An exposed β-strand edge poses a particular chemical problem. Its backbone amides and carbonyls are already satisfied by water, so a binder has to replace those hydrogen bonds while fitting its side chains to the surface on either side. Here the edge belonged to GK19388 from Drosophila willistoni, and the starting design was a 64-residue minibinder. All structures were predicted, and every effect on binding was a computational judgement of the modelled interface, not a measurement.

The target sequence, possibly one domain of the protein: MGAHLASPHNFKEFNHLREVANKRRSYWLDINDLGKEGEYVSETTGMPSDFLLFQPNEPRNLNDSQHCIRLVDSEMDDEVCSSKFYFICELY

The starting binder: MSKEEKKLRKKALKQFLKLAEKLSKNPDPDLRIFAMEFAVTKEENREFLKYLVKEYKKKKEKEQ

Predicted starting complex, target first:
Amino acid sequence: MGAHLASPHNFKEFNHLREVANKRRSYWLDINDLGKEGEYVSETTGMPSDFLLFQPNEPRNLNDSQHCIRLVDSEMDDEVCSSKFYFICELY
Amino acid sequence: MSKEEKKLRKKALKQFLKLAEKLSKNPDPDLRIFAMEFAVTKEENREFLKYLVKEYKKKKEKEQ
């Protein structure tokens, strides 16, 4: 048995994340563009993310420092990876 | 680490162990995904998940 941050593969799986999350909280997901700006990958696989749904006008990458993806207000947003948020995990 | 953080860390461990045990008895794909209410950086999260899995494996070994 292992665990990693959640990485939704489609809209159905993403909706499940919304159901387990509190809309007023922020949760880390398994997605970042640390390797190349604008190219979002799964931290677990290193492969391109299968599903992205950003809030309007996101991602902004403020000050070229926001490279990690969180779930907030039922949508995705980029944030500084050293920020402290809750997290959604998946067991395998 | 503050007393409040230690308490929240213990609560998160208890939550993880309870959910992992439930999943082991009922292998429902929807039960494999859950929100953990313990705030971490992305780097801290990687190590914390390893720690949580290790603690679960220890618990399972004691039950055998």

In the starting model, the binder's single strand paired with the target's C-terminal strand around F87 and C89. The binder's first helix lay near target M1 and L91, and its second ran from target W28 toward the target's N-terminus.

## Mutant 1: A35F

Relative to the starting design, A35F was predicted to strongly disfavor complex formation. Binder A35, on the strand, tucked its methyl group against target V20 and Y27. Phenylalanine kept both neighbours and reached target A21 and I88, but binder F34 stopped packing against target C89. The niche was probably closely matched to alanine, so that accommodating a ring disturbed the strand.

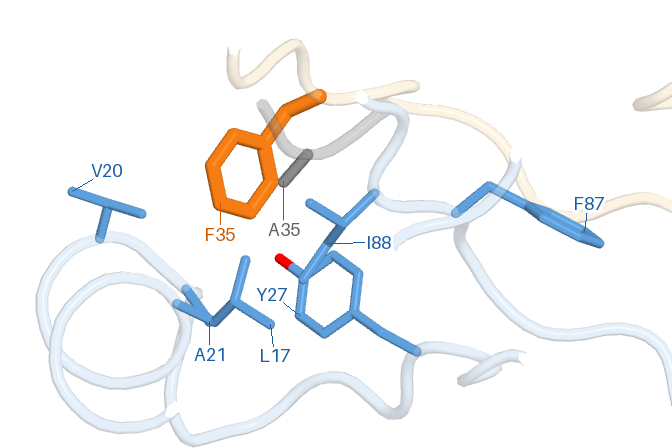
A35F beside target V20, A21, Y27 and I88, with the old side chain gray, the new one orange and target residues blue. Dashes in these pictures mark polar contacts in a single prediction; the description keeps to bonds found in a majority of the models.

## Mutant 2: V40A

For V40A, the predicted strength of binding grew. Binder V40, in the loop after the strand, hydrogen-bonded through its backbone to target W28 and F85 and leaned on target F87. Alanine gave up that packing but kept both bonds. Removing a β-branched side chain may have let the loop settle more comfortably. This mutant became the running best.

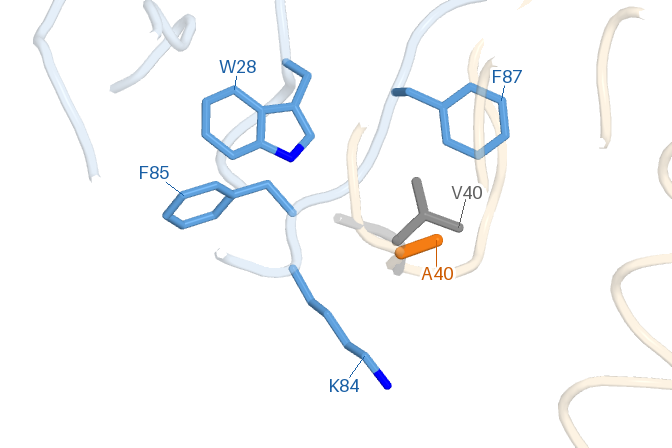
V40A with target W28, K84, F85 and F87.

## Mutant 3: L23Y/A39P

The binder was next changed by L23Y/A39P, and computed binding was enhanced. In the first helix, L23 had rested on target L91, whereas tyrosine only grazed target H16, V20 and L91. In the loop, A39 had touched target K84, F85 and Y86, and proline kept only Y86. Packing at these positions did not explain the gain. Proline may have preorganized the loop, but neither mutation was tested alone. Both joined V40A in the running best.

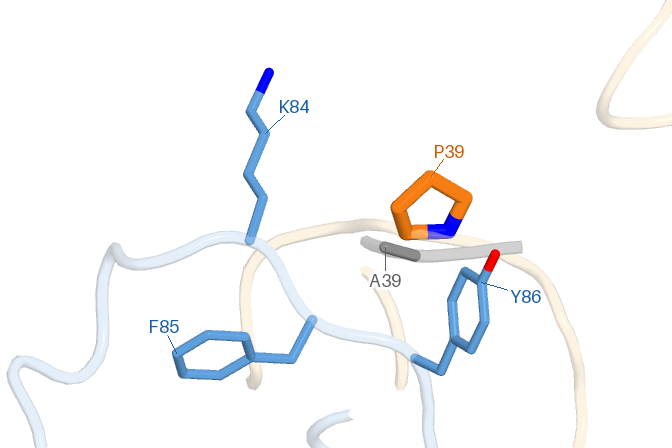
A39P with target K84, F85 and Y86.

## Mutant 4: F38P

With F38P, the binder was expected to hold the target less strongly. Binder F38, in the same loop, had packed against target F87, while proline merely brushed target F85 and Y86. Losing the aromatic contact was a plausible cost, and consecutive prolines may also have overconstrained the backbone.

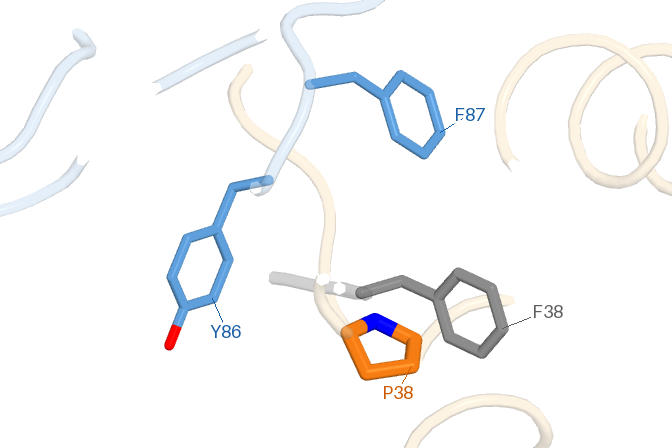
F38P with target Y86 and F87.

## Mutant 5: I33P

I33P made a much looser binder than the running best in the prediction. Binder I33, at the start of the strand, packed against target H16 and E90 and formed a backbone hydrogen bond to H16. Proline touched target H16 and V20 but lost that bond. With no amide hydrogen and a restricted backbone, it probably suited this stretch of strand poorly.

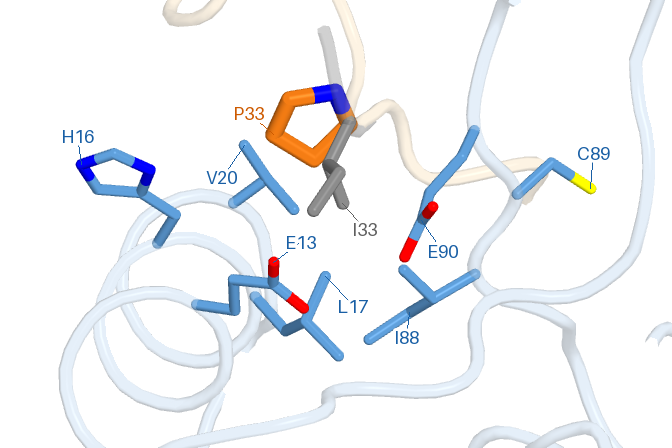
I33P with target H16, V20, C89 and E90.

## Mutant 6: A35L

Applied to the running best, A35L strongly disfavored modelled binding. Leucine kept the contact with target V20 but exchanged target Y27 for I88. As with phenylalanine, more hydrophobic surface did not help, presumably because the paired strand left little room for it.

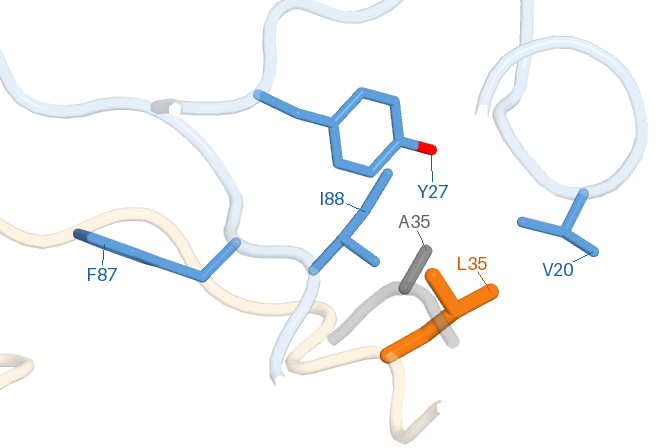
A35L with target V20, Y27 and I88.

## Mutant 7: L31P/N45A

Relative to the running best, L31P/N45A was predicted to disfavor complex formation. Binder L31, in the loop before the strand, had packed against target K12 and H16 with a backbone hydrogen bond to H16; proline made no lasting contact. In the second helix, N45A kept the packing against target F87 but removed a hydrogen bond to the target F85 backbone. Either loss could have contributed.

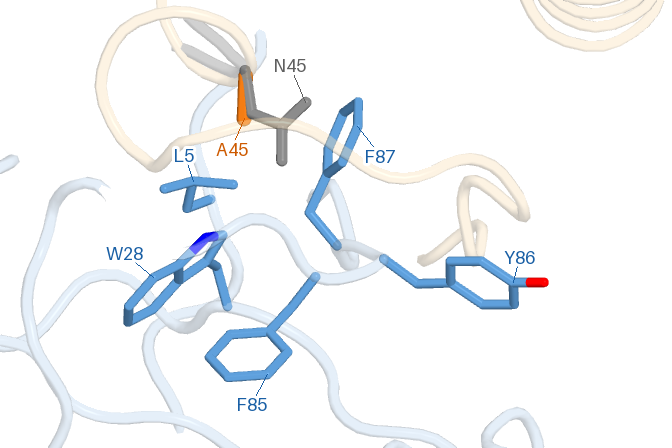
N45A with target L5, F85 and F87.

## Mutant 8: M36I

For M36I, the predicted strength of binding persisted. Like methionine, isoleucine at this strand position paired its backbone with target F87 and packed against it, although binder F38 lost its own F87 contact. The position appeared to accept another strand-compatible hydrophobic residue. Without a gain, the mutation was not carried forward.

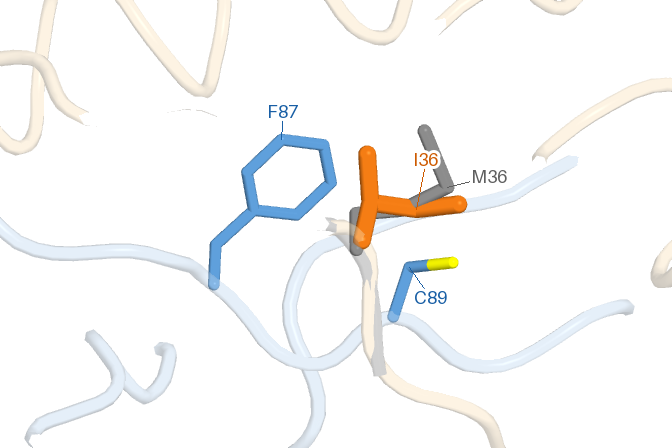
M36I with target F87 and C89.

## Mutant 9: T41P

The binder was changed by T41P, with no net effect on computed binding. Binder T41, just before the second helix, touched target S82; proline kept that contact and added target K84. The salt bridge from binder D28 to target K12 disappeared, as it had in mutants 4 to 7, suggesting that its loss alone did not explain those setbacks.

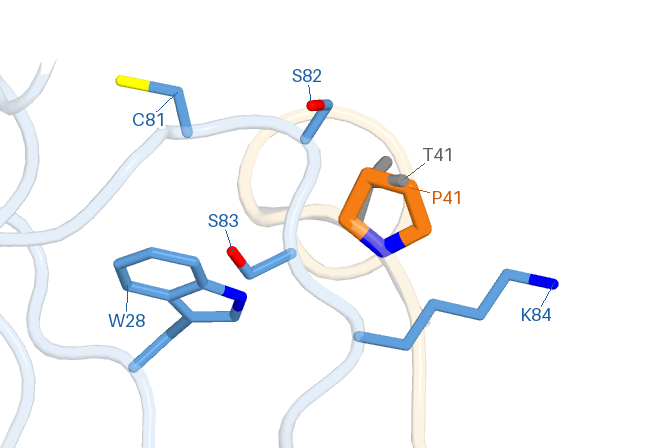
T41P with target S82, S83 and K84.

## Mutant 10: A35S

With A35S, the binder was expected to bind far less strongly. Serine stayed against target Y27 and replaced alanine's packing on target V20 with a hydrogen bond to its backbone. That bond probably failed to repay the cost of stripping water from a hydroxyl. Together with phenylalanine and leucine, this pointed to a niche needing something both small and nonpolar.

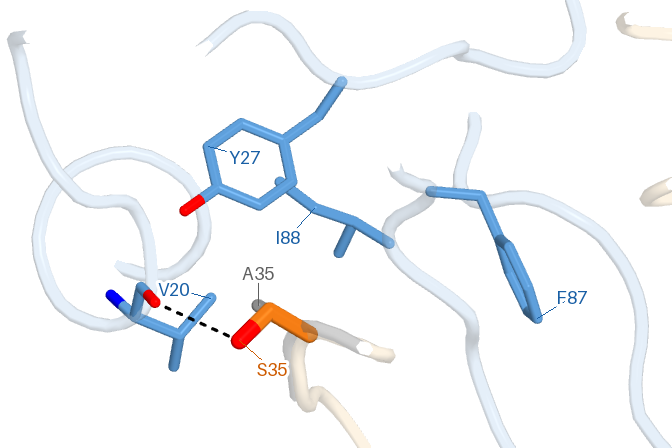
A35S with target V20 and Y27.

## Mutant 11: F16I

F16I gave a predicted binder much looser than the running best. From the first helix, binder F16 reached target M1, whereas isoleucine found no stable partner on the target. Shorter and β-branched, it may also have supported the binder's own helical fold less well.

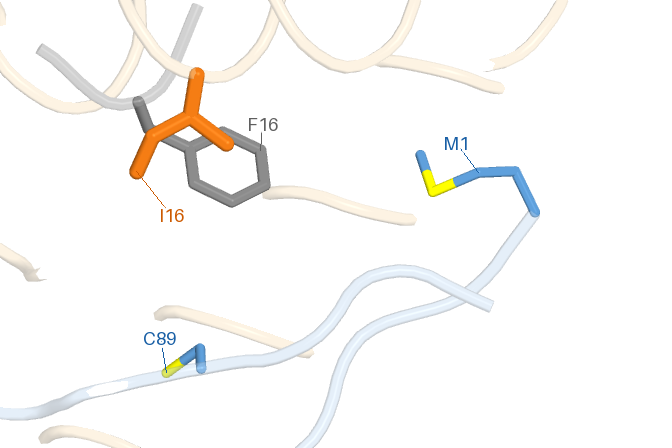
F16I with target M1 and C89.

## Mutant 12: D30G

Applied to the running best, D30G was neutral for modelled binding. Binder D30, in the loop before the strand, sat against the similarly charged target E13, which glycine scarcely reached. Either the repulsion was minor, or added flexibility offset its relief.

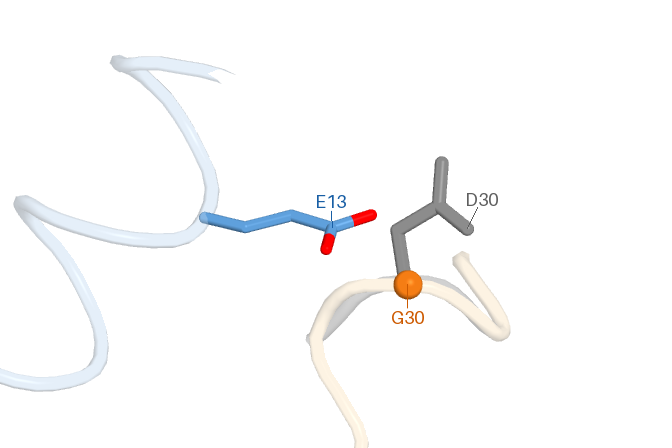
D30G with target E13.

## Mutant 13: A20Y

Relative to the running best, A20Y seemed to leave predicted complex formation unaffected. Binder A20, in the first helix, only grazed target M1 and L91. Tyrosine packed against both and hydrogen-bonded to the M1 backbone, but binder Y56 lost its contact with M1. One tyrosine may simply have taken over from another.

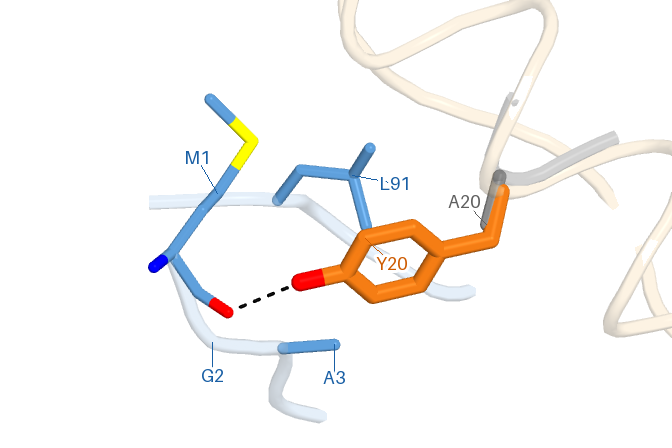
A20Y with target M1 and L91.

## Mutant 14: L52Q

For L52Q, the computed strength of binding shrank. Leucine and glutamine at this second-helix position both made only glancing contact with target F87, so the interface offered little explanation. A polar side chain may have weakened the binder's internal packing.

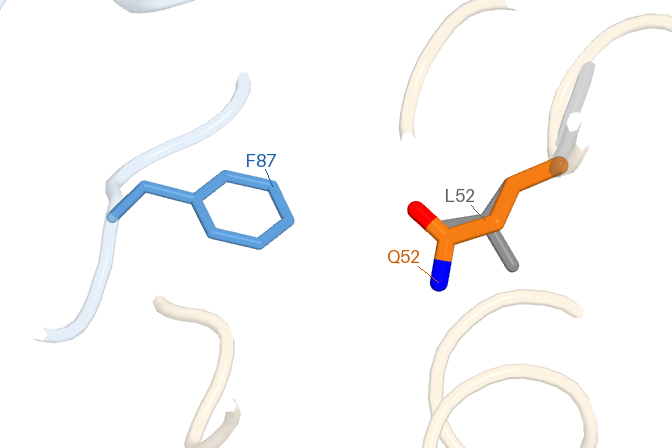
L52Q with target F87.

## Mutant 15: N45A/R46T

The binder was changed by N45A/R46T, and no net effect on binding was predicted. Alanine again lost the hydrogen bond to target F85, but packed against target L5 as well as F87. Its helical neighbour R46 had packed against target L5 and E43 and formed a salt bridge with target D30; threonine only skimmed L5 and E43. These polar contacts therefore looked dispensable, casting suspicion on L31P in mutant 7 without isolating it.

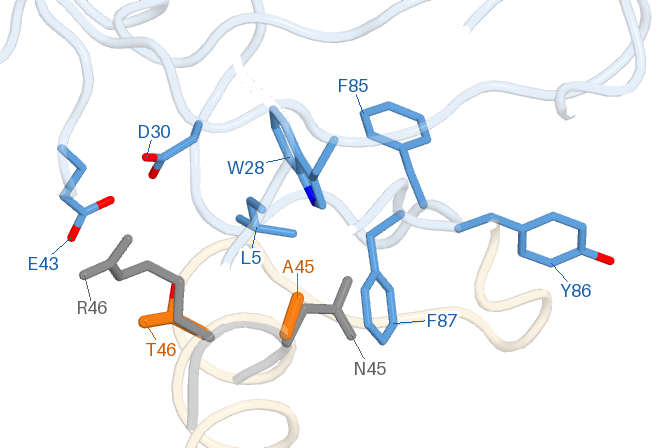
N45A/R46T with target L5, D30, E43, F85 and F87.

## Mutant 16: D30E/M36V

With D30E/M36V, the binder was expected to bind about as strongly as before. The longer glutamate formed a salt bridge with target K12 but stayed close to the negative target E13. Valine preserved the backbone pairing and packing with target F87, while binder F38 again lost its F87 contact. This echoed the earlier tolerance at both positions, though opposing effects could have cancelled.

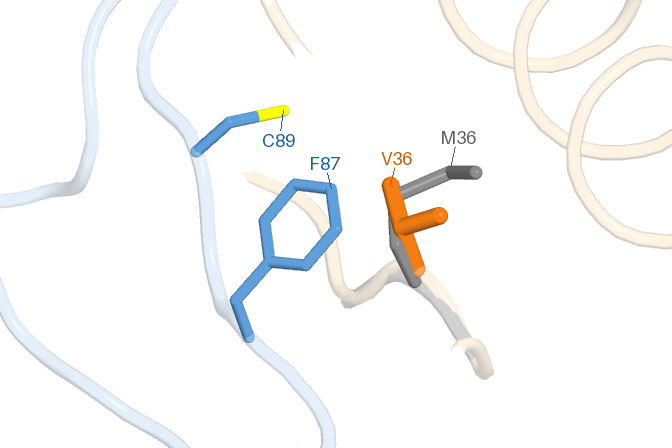
M36V with target F87 and C89.

## Mutant 17: R32V/K42T

R32V/K42T was predicted to make a much looser binder. Binder R32, just before the strand, had paired its backbone with target L91 and packed against it; valine only brushed target C89. Binder K42, at the start of the second helix, had lain against target L5, W28, D30 and C68, hydrogen-bonded to the backbones of target I31 and C81, and formed a salt bridge with target E43. Threonine retained only the W28 contact. A short, neutral residue could hardly replace lysine's reach and charge, but the penalty could not be divided between the two mutations.

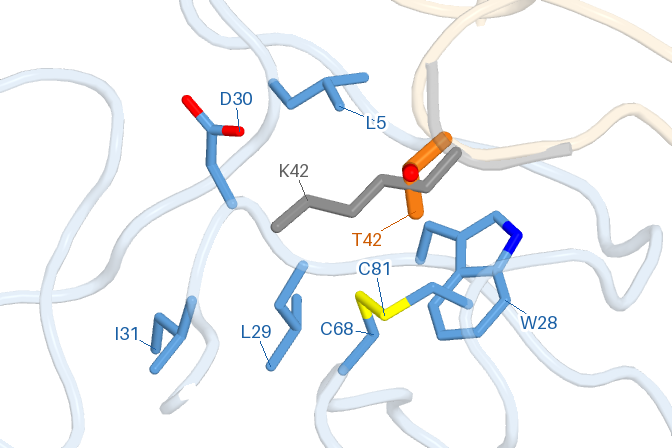
K42T with target L5, W28, D30, I31, C68 and C81.

## What the target favored

The overall best was mutant 3, carrying L23Y/A39P/V40A. It was predicted to bind better than the start, with a confidently modelled interface.

Its sequence: MSKEEKKLRKKALKQFLKLAEKYSKNPDPDLRIFAMEFPATKEENREFLKYLVKEYKKKKEKEQ

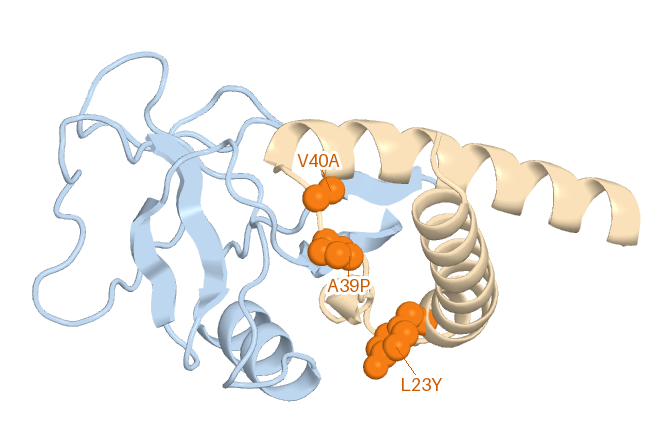
The final complex, with the target pale blue, the binder pale orange and the side chains that differ from the start as orange spheres.

The predictions favored a binder whose backbone at positions 32, 34, 36 and 40 paired with target L91, C89, F87 and F85. Along that stretch of the binder, they favored small, nonpolar alanine at 35, a hydrophobic residue at 36, and alanine over valine at 40. Proline at 39 was favored in combination with tyrosine at 23. In the binder's helices, they supported keeping aromatic F16, hydrophobic L52 and probably the long, cationic K42.

The changes to avoid were bulk or polarity at 35, proline at 33, 38 and probably 31, and shortening R32 and K42 together. Extra contacts from binder positions 20 and 30 brought no predicted gain, suggesting that a well-seated strand mattered more than added surface at the rim.